# Tuning a nanobody against thioredoxin domain-containing protein 17

The starting design was a 113-residue nanobody, modelled against a helix and neighbouring loops of thioredoxin domain-containing protein 17 from Hymenoptera. All structures and binding effects described here were predicted by computation, and none was measured.

Target sequence: MVRCLRLQGYENFLKYVDDLETAESVYILYTGTKLPDTGKSWCPDCVEADPFIEQGFEAAPEETQLIIVEVGDRSFWKDRNCPFRTNPITRLKVLPTLIKWNTEKRLEGDQLLKPELIDMLITEDD

Starting nanobody: DVQLVESGGGLVQPGGSLRLSCAASESISGISLLAWYRQGPGEQRELVAVIFSGGAANYADSVKGRFTISRDNAKNMVYLLMSNLRPEDTAVYYCNRGEFHPWGQGTQVTVSS

In silico complex, binder last:
Amino acid sequence: MVRCLRLQGYENFLKYVDDLETAESVYILYTGTKLPDTGKSWCPDCVEADPFIEQGFEAAPEETQLIIVEVGDRSFWKDRNCPFRTNPITRLKVLPTLIKWNTEKRLEGDQLLKPELIDMLITEDD
Amino acid sequence: DVQLVESGGGLVQPGGSLRLSCAASESISGISLLAWYRQGPGEQRELVAVIFSGGAANYADSVKGRFTISRDNAKNMVYLLMSNLRPEDTAVYYCNRGEFHPWGQGTQVTVSS
Repeated sequence: MVRCLRLQGYENFLKYVDDLETAESVYILYTGTKLPDTGKSWCPDCVEADPFIEQGFEAAPEETQLIIVEVGDRSFWKDRNCPFRTNPITRLKVLPTLIKWNTEKRLEGDQLLKPELIDMLITEDD
Repeated sequence: DVQLVESGGGLVQPGGSLRLSCAASESISGISLLAWYRQGPGEQRELVAVIFSGGAANYADSVKGRFTISRDNAKNMVYLLMSNLRPEDTAVYYCNRGEFHPWGQGTQVTVSS
């Protein structure tokens, strides 16, 4: 069973990754924030991808960490100056985005609807 | 906490090059992310380059193509190679493992025509 943690916003994301060590297998999913009235993300592509991501990580090694970062509401994300888009650490273009931390490997948007791509990201050697 | 000491700053002409060094007091091999920041006169500190333990690097748009970050885990060093320097690159440069860790003294880079 993978260890899963959900973080809210850019500052909490930065605080978490500032202390990350290189020995851990860490994946970060950037997603739209859940709406209070529905309990689902405002991001329909993120909602569509969720079951495929969940399924992919059920088979992952037990030491694997999945960090789910809710980026904020839609207006925050759509601002071209959104720090998730502009900061060199993240440089996001689209939601959802799944990355293997410490690598250049990422899956974006509709790639996350493809179980074989998620499996490759989790199992592929650096 | 790892102490990071910046050096290699100086006065350079526009178009010139400079290599900044950051010496760590302890092993950096376990540190996931290391970065260079800079702060110009009257400005807020900005991240200019980041390098991950796996070797991936990213840059602020203002320096992309001109600056190169690297890390040498065996020597506990982080470097910033700056090329084609411009007056707007004038700043105190800081090395850190993230903005929520203590800052060093920095090293002054001045690009003057």

Residues are numbered sequentially along each chain, without an antibody numbering scheme. The nanobody's first binding loop, CDR1, lay against target residues Leu20 to Thr22 and reached across to Ile89, Trp101 and Asn102. CDR2 and the nearby framework covered the target's loops around Pro88, Arg91 and Asn102. CDR3 followed the target helix bearing Leu14, Lys15, Asp18 and Asp19.

Each variant carried mutations in the nanobody and was compared with its parent, the best design up to that point.

## Variant 1: positions 53, 99 and 101

This variant had arginine in place of Ser53, isoleucine in place of Glu99 and arginine in place of His101. Ser53 had rested against target Thr22, while the Glu99 backbone and His101 had hydrogen-bonded to target Asp18 and Asp19, respectively.

It ranked far lower than the starting design and was discarded. No reliable binding orientation emerged, so the loss could not be traced to any one mutation.

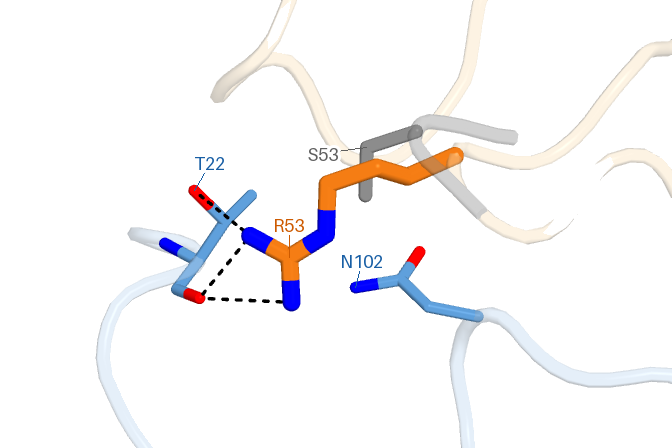
Arginine in place of Ser53 near target Thr22 and Asn102, with the old side chain gray, the new one orange and target residues blue. In every panel, a dashed line is a polar contact in that particular model; the text follows the consensus of the predictions, so the two can differ.

## Variant 2: position 56

Histidine went in place of Ala56, a CDR2 residue that had touched target Glu104.

The variant outperformed its parent in silico, and His56 was carried forward. It lay against target Asn102, Thr103 and Glu104 and hydrogen-bonded to the Thr103 backbone. The polar ring probably helped by reaching a stretch of loop beyond alanine's range. Elsewhere, Phe52 gained contact with target Ile89, and Phe100 with target Glu11.

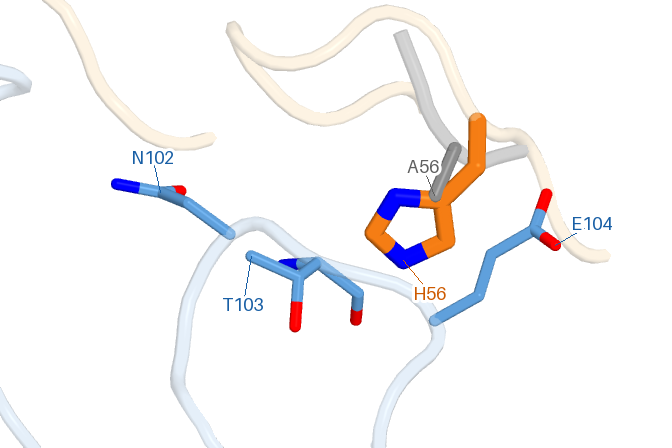
Histidine in place of Ala56, beside target Asn102, Thr103 and Glu104.

## Variant 3: positions 54, 97 and 99

Lysine in place of Gly54 came with asparagine in place of Arg97 and arginine in place of Glu99. Gly54 had grazed target Asn102, and Arg97 target Asp18 and Asp19. Glu99 had touched target Leu14 and bonded through its backbone to Asp18.

The result was a predicted loss, and the parent stood. The nanobody sat differently, with Lys54 at target Glu104, Asn97 at target Gln111, and Arg99 at target Asp110 and Lys114. Together, the mutations may have loosened CDR3's hold on the helix.

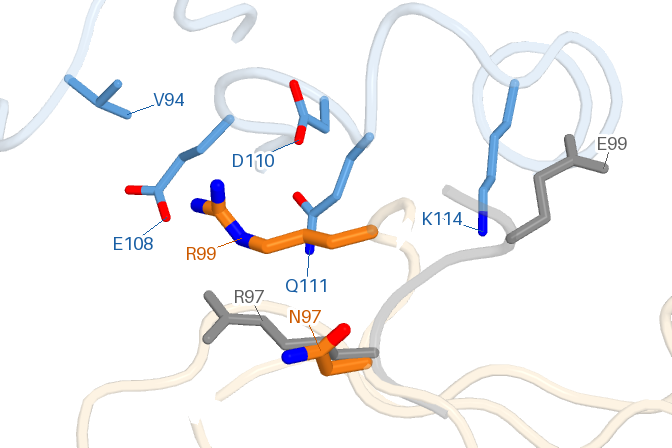
Arginine in place of Glu99 and asparagine in place of Arg97, with the parent overlaid on the new orientation near target Asp110, Gln111 and Lys114.

## Variant 4: position 29

CDR1 received leucine in place of Ser29, whose backbone had hydrogen-bonded to target Thr22.

Predicted binding was essentially unchanged, and serine stayed. Leu29 only brushed target Thr22, suggesting that a larger hydrophobic side chain found little to cover here.

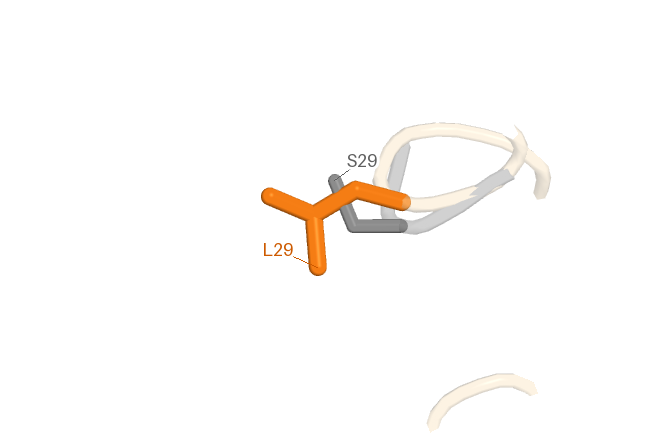
Leucine in place of Ser29, with no target residue close enough to be drawn.

## Variant 5: position 30

Tryptophan was put in place of Gly30, which had held target Thr22 through backbone hydrogen bonds.

The mutation was expected to enhance affinity, and it joined His56 in the parent. Trp30 kept those bonds and laid its ring against target Glu21, while the nanobody's His101 gained a bond to the backbone of target Asp18. The likely benefit was extra buried surface with the backbone pairing intact.

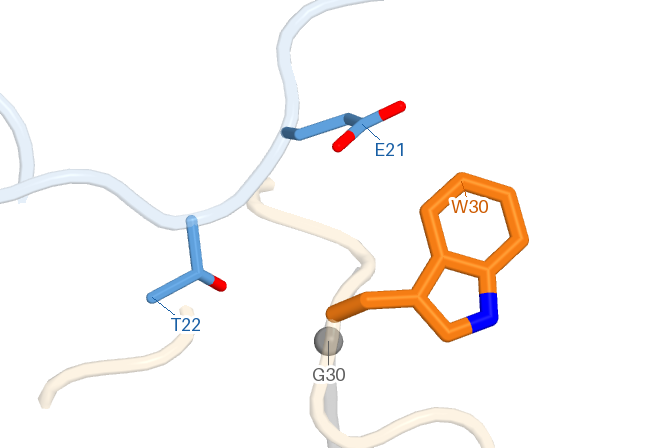
Tryptophan in place of Gly30, beside target Glu21 and Thr22.

## Variant 6: position 100

This variant carried tyrosine in place of Phe100, which had lain against target Glu11, Leu14 and Lys15 and bonded through its backbone to Asp18.

It ranked about level with the parent and was not adopted. Tyr100 kept all those contacts except that with target Glu11. The ring apparently did the work, with the hydroxyl adding little.

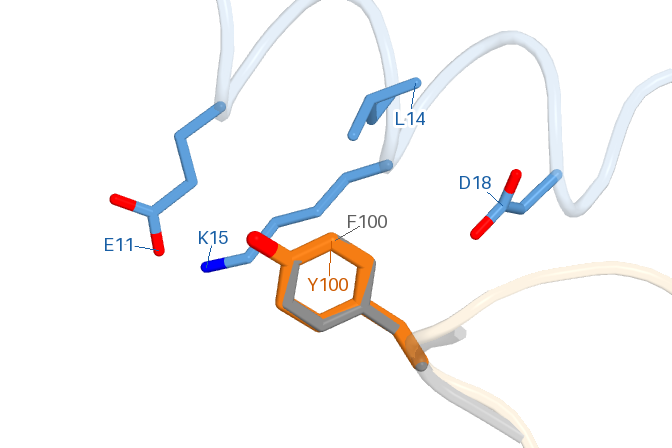
Tyrosine in place of Phe100, with target Glu11, Leu14, Lys15 and Asp18.

## Variant 7: position 31

Leucine went in place of Ile31, which had made only glancing contact with target Leu20 and Thr22.

The variant was predicted to bind far worse and was dropped. Leu31 still grazed target Thr22, but the nanobody's Phe100 and His101 lost their hydrogen bonds to target Asp18. The local contacts did not explain so large an effect; isoleucine's branching may have supported the shape of the binding loops.

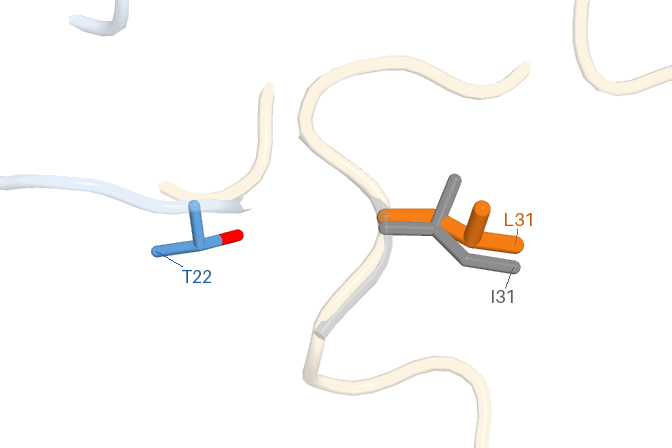
Leucine in place of Ile31, near target Thr22.

## Variant 8: position 32

Threonine was tried in place of Ser32. The serine had nestled against target Leu20 and Glu21, paired backbones with Leu20, and hydrogen-bonded to target Trp101 and Asn102.

No appreciable change in affinity was predicted, so the parent remained. Thr32 bonded to the target backbone from Leu20 to Thr22 and leaned on Trp101 and Asn102, while the nanobody's Phe100 and His101 lost their bonds to target Asp18. Gains and losses seemed to cancel.

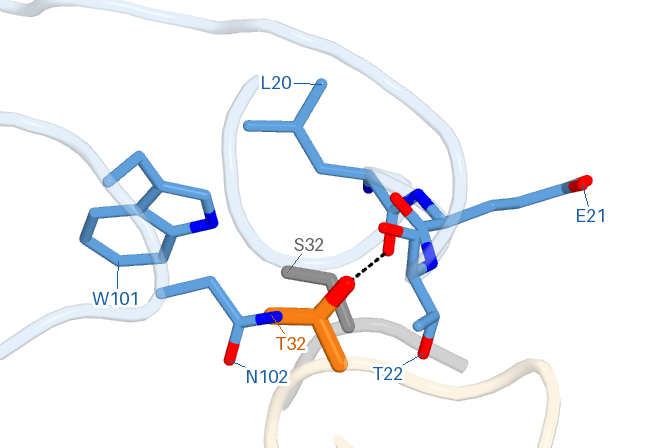
Threonine in place of Ser32, among target Leu20, Glu21, Thr22, Trp101 and Asn102.

## Variant 9: position 33

Here arginine stood in place of Leu33, which had covered the hydrophobic target residues Ile89 and Trp101.

A large predicted loss followed, and leucine was retained. Arg33 kept both contacts and even formed a salt bridge with target Asp18. Burying a charge beside a hydrophobic patch probably cost more than the ion pair returned.

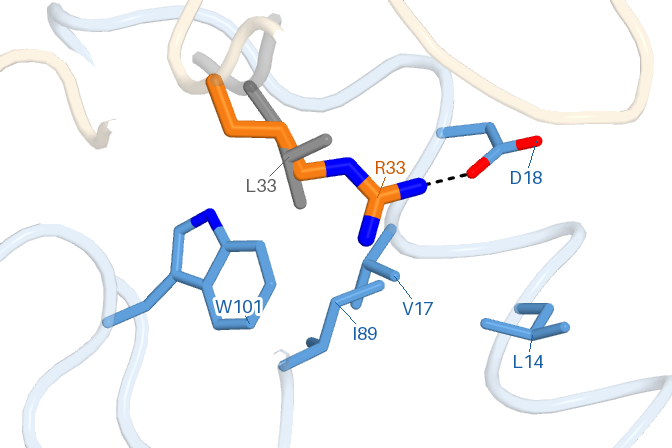
Arginine in place of Leu33, near target Asp18, Ile89 and Trp101.

## Variant 10: position 52

CDR2 received tryptophan in place of Phe52, whose ring had rested on target Trp101 and Asn102.

The variant underperformed in silico and was set aside. The nanobody took a different orientation, with Trp52 against target Lys105, Leu107, Met120 and Leu121. The larger ring may not have fitted the original site.

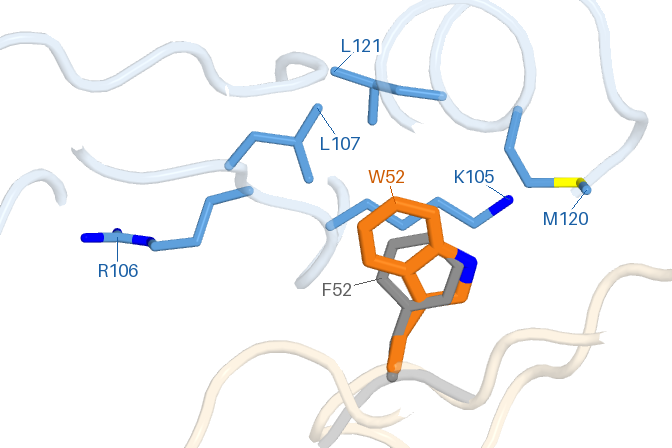
Tryptophan in place of Phe52, with the parent overlaid on the new orientation near target Lys105, Leu107, Met120 and Leu121.

## Variant 11: positions 33, 50 and 97

The mutations were glutamine in place of Leu33, isoleucine in place of Val50 and leucine in place of Arg97. Leu33 had touched target Ile89 and Trp101, Val50 had touched target Pro88 and Ile89, and Arg97 had formed a salt bridge with target Asp19.

The combination ranked far lower and was not kept. Its placement on the target was uncertain. Disturbed hydrophobic packing and removal of the salt bridge were both plausible causes, but could not be separated.

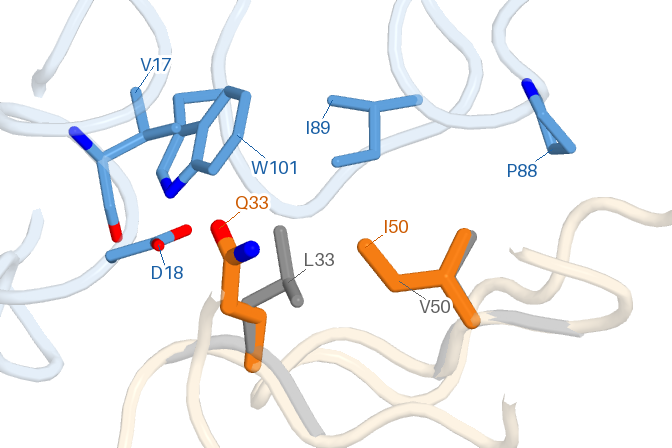
Glutamine in place of Leu33 and isoleucine in place of Val50, overlaid on the parent's orientation near target Pro88, Ile89 and Trp101.

## Variant 12: positions 30, 99 and 100

Asparagine in place of Trp30 accompanied histidine in place of Glu99 and glutamate in place of Phe100. Trp30 had engaged target Glu21 and Thr22. Both CDR3 residues had made backbone bonds to target Asp18, and Phe100 had covered target Glu11, Leu14 and Lys15.

These changes were expected to reduce affinity sharply, and the parent stood. Much of the backbone bonding survived, Asn30 bonded to target Glu21, and His99 touched target Leu14, but Glu100 no longer reached target Glu11 or Leu14. Losing both aromatic rings and placing a carboxylate near an acidic helix may each have contributed.

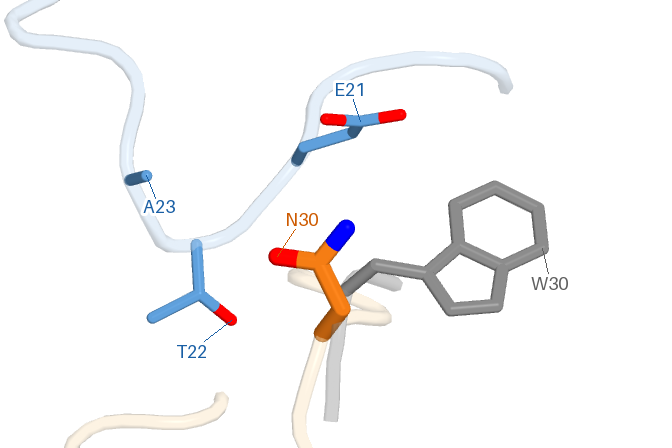
Asparagine in place of Trp30, beside target Glu21, Thr22 and Ala23.

## Variant 13: positions 32, 53 and 100

This variant had proline in place of Ser32, threonine in place of Ser53 and leucine in place of Phe100. Ser32 had hydrogen-bonded to target Leu20, Trp101 and Asn102, and Ser53 to target Thr22 and Asn102. Phe100 had lain along the target helix.

It underperformed by a wide margin in silico and was discarded. No dependable complex was obtained. Proline lacks both a hydroxyl and a backbone amide hydrogen, making it a suspect, although its effect was not isolated.

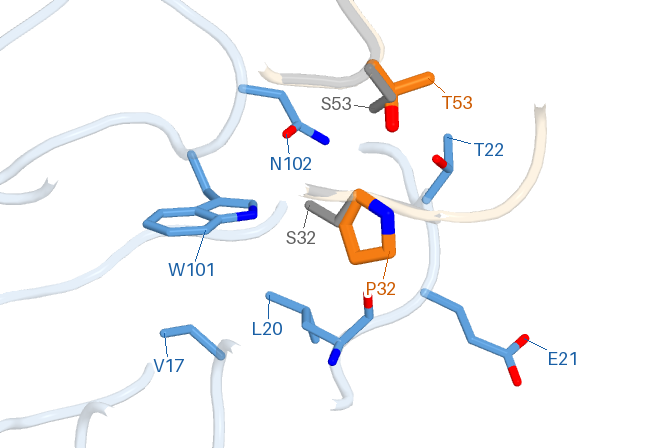
Proline in place of Ser32 and threonine in place of Ser53, overlaid on the parent's orientation near target Leu20, Thr22, Trp101 and Asn102.

## Variant 14: position 53

Tyrosine went in place of Ser53, which had touched target Thr22 and hydrogen-bonded to it and to Asn102.

The variant was predicted to bind worse, so serine stayed. Tyr53 still touched target Thr22 but made neither bond, and Ser32 lost contact with target Glu21. The ring probably carried the hydroxyl beyond its former partners.

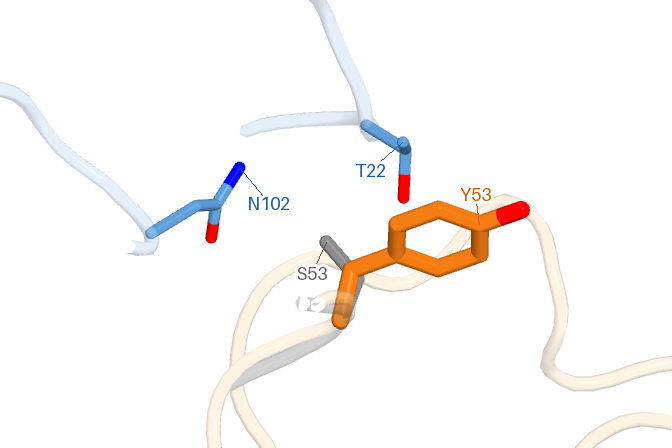
Tyrosine in place of Ser53, near target Thr22 and Asn102.

## Variant 15: position 101

CDR3 received tyrosine in place of His101, which had hydrogen-bonded to target Asp19 and the backbone of Asp18.

The predicted loss was large, and histidine was retained. Tyr101 still bonded to target Asp19 but merely rested against Asp18, which also lost its bond to the nanobody's Phe100. Histidine's compact ring seemed better matched to the geometry of this acidic pair.

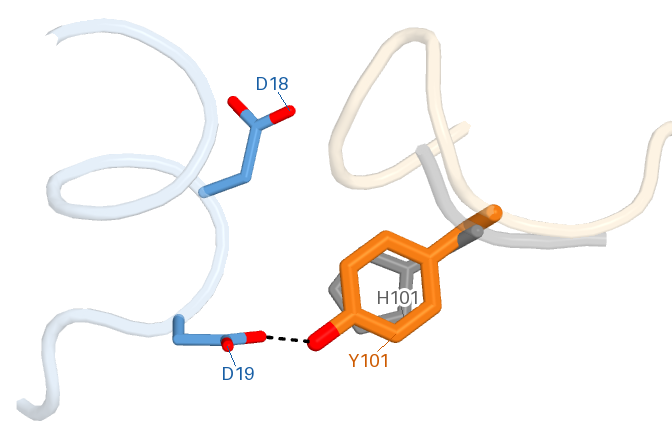
Tyrosine in place of His101, beside target Asp18 and Asp19.

## Variant 16: position 100

Arginine was put in place of Phe100, the residue covering target Glu11, Leu14 and Lys15.

The variant ranked lower and was dropped. Arg100 touched target Lys15 and formed a salt bridge with Asp19, but left Glu11 and Leu14. Nanobody positions 100 and 101 also lost their bonds to target Asp18. The ion pair apparently could not make up for the ring's packing.

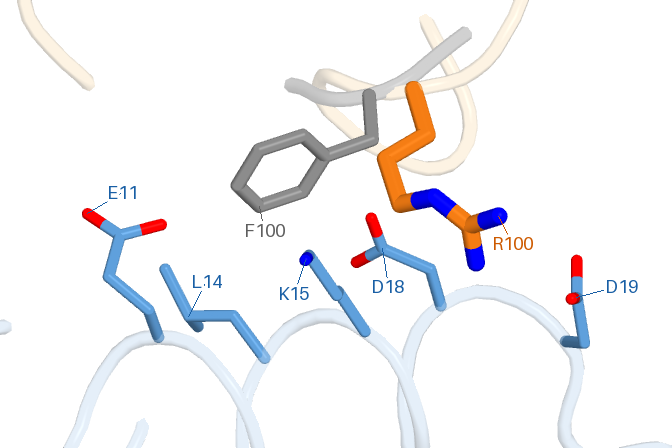
Arginine in place of Phe100, with target Glu11, Leu14, Lys15, Asp18 and Asp19.

## Variant 17: positions 32, 33 and 100

Threonine in place of Ser32 came with tyrosine in place of Leu33 and tyrosine in place of Phe100. Ser32 had linked target Leu20 and Glu21 with Trp101 and Asn102, Leu33 had covered target Ile89 and Trp101, and Phe100 had rested on the helix.

The result was a predicted gain, and all three mutations entered the parent. Tyr33 preserved the hydrophobic contacts while touching and hydrogen-bonding to target Asp18. Thr32 fitted between the target loops and bonded to target Trp101. Tyr100 covered target Glu11, Leu14 and Lys15, without the backbone bond to Asp18. Trp30 lost some bonding to target Thr22, and Ser53 left that residue.

Because Thr32 and Tyr100 had each been neutral alone, Tyr33 was a plausible contributor. It was never tested singly, however, so the gain belonged to the combination.

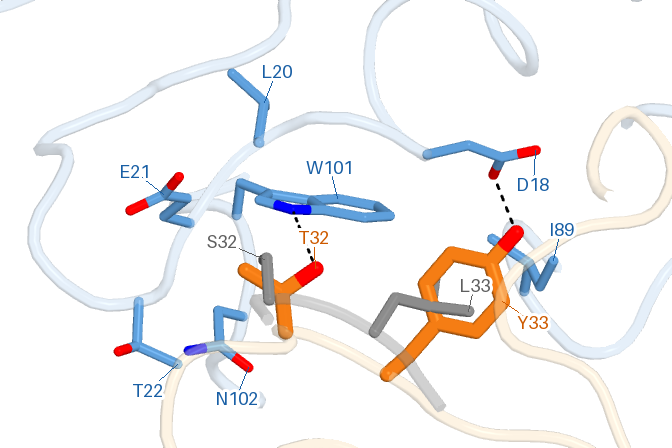
Threonine in place of Ser32 and tyrosine in place of Leu33, among target Asp18, Leu20 to Thr22, Ile89, Trp101 and Asn102.

## Variant 18: position 100

Aspartate went in place of Tyr100, which had lain against target Glu11, Leu14 and Lys15.

The mutation was expected to reduce affinity greatly and was not kept. Asp100 only skimmed target Lys15 and Asp18, Glu99 left target Leu14, and contacts shifted in CDR1 and CDR2. The short carboxylate probably left the helix uncovered and was repelled by its acidic residues.

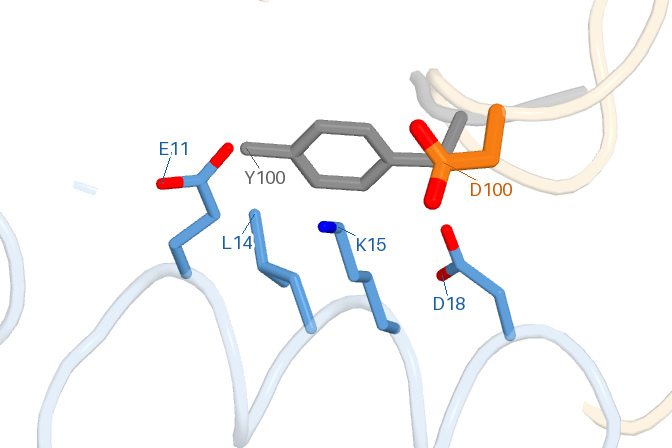
Aspartate in place of Tyr100, near target Glu11, Leu14, Lys15 and Asp18.

## The final design

Variant 17 was the best overall and ranked far higher than the start, with a confidently predicted interface. It carried Trp30, Thr32, Tyr33, His56 and Tyr100.

Final sequence: DVQLVESGGGLVQPGGSLRLSCAASESISWITYLAWYRQGPGEQRELVAVIFSGGHANYADSVKGRFTISRDNAKNMVYLLMSNLRPEDTAVYYCNRGEYHPWGQGTQVTVSS

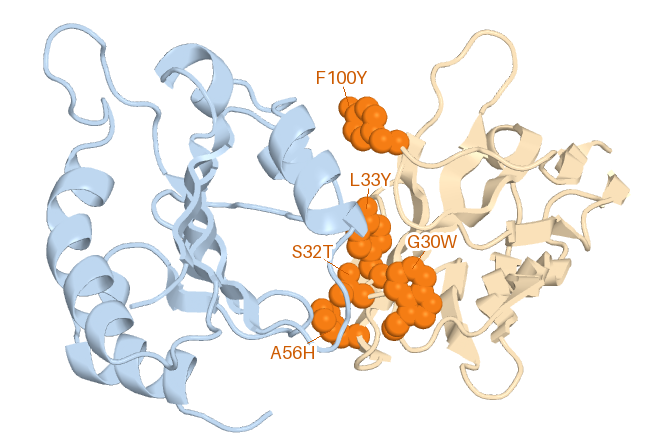
The whole final complex, with the target pale blue, the nanobody pale orange and side chains that differ from the start as orange spheres.

## What the target wants from a binder

The predictions favored uncharged rings laid over the target's surface. On the nanobody, that meant tryptophan at position 30 against target Glu21, phenylalanine or tyrosine at 100 over target Leu14 and Lys15, and phenylalanine at 52 beside target Trp101. Position 33 needed to cover target Ile89 and Trp101, as leucine did; tyrosine, in the best combination, also bonded to target Asp18. The nanobody's Leu47 and Val50 completed the cover over target Pro88 and Ile89.

At polar sites, the predictions favored side chains of matching reach: serine or threonine at 32, serine at 53, histidine at 56 for the backbone of target Thr103, and histidine at 101 for target Asp19.

They disfavored arginine at 33 and either charge at 100, even where a salt bridge formed, as well as bulkier rings at 52, 53 and 101. They also favored leaving the nanobody's Ile31 alone, although it scarcely met the target.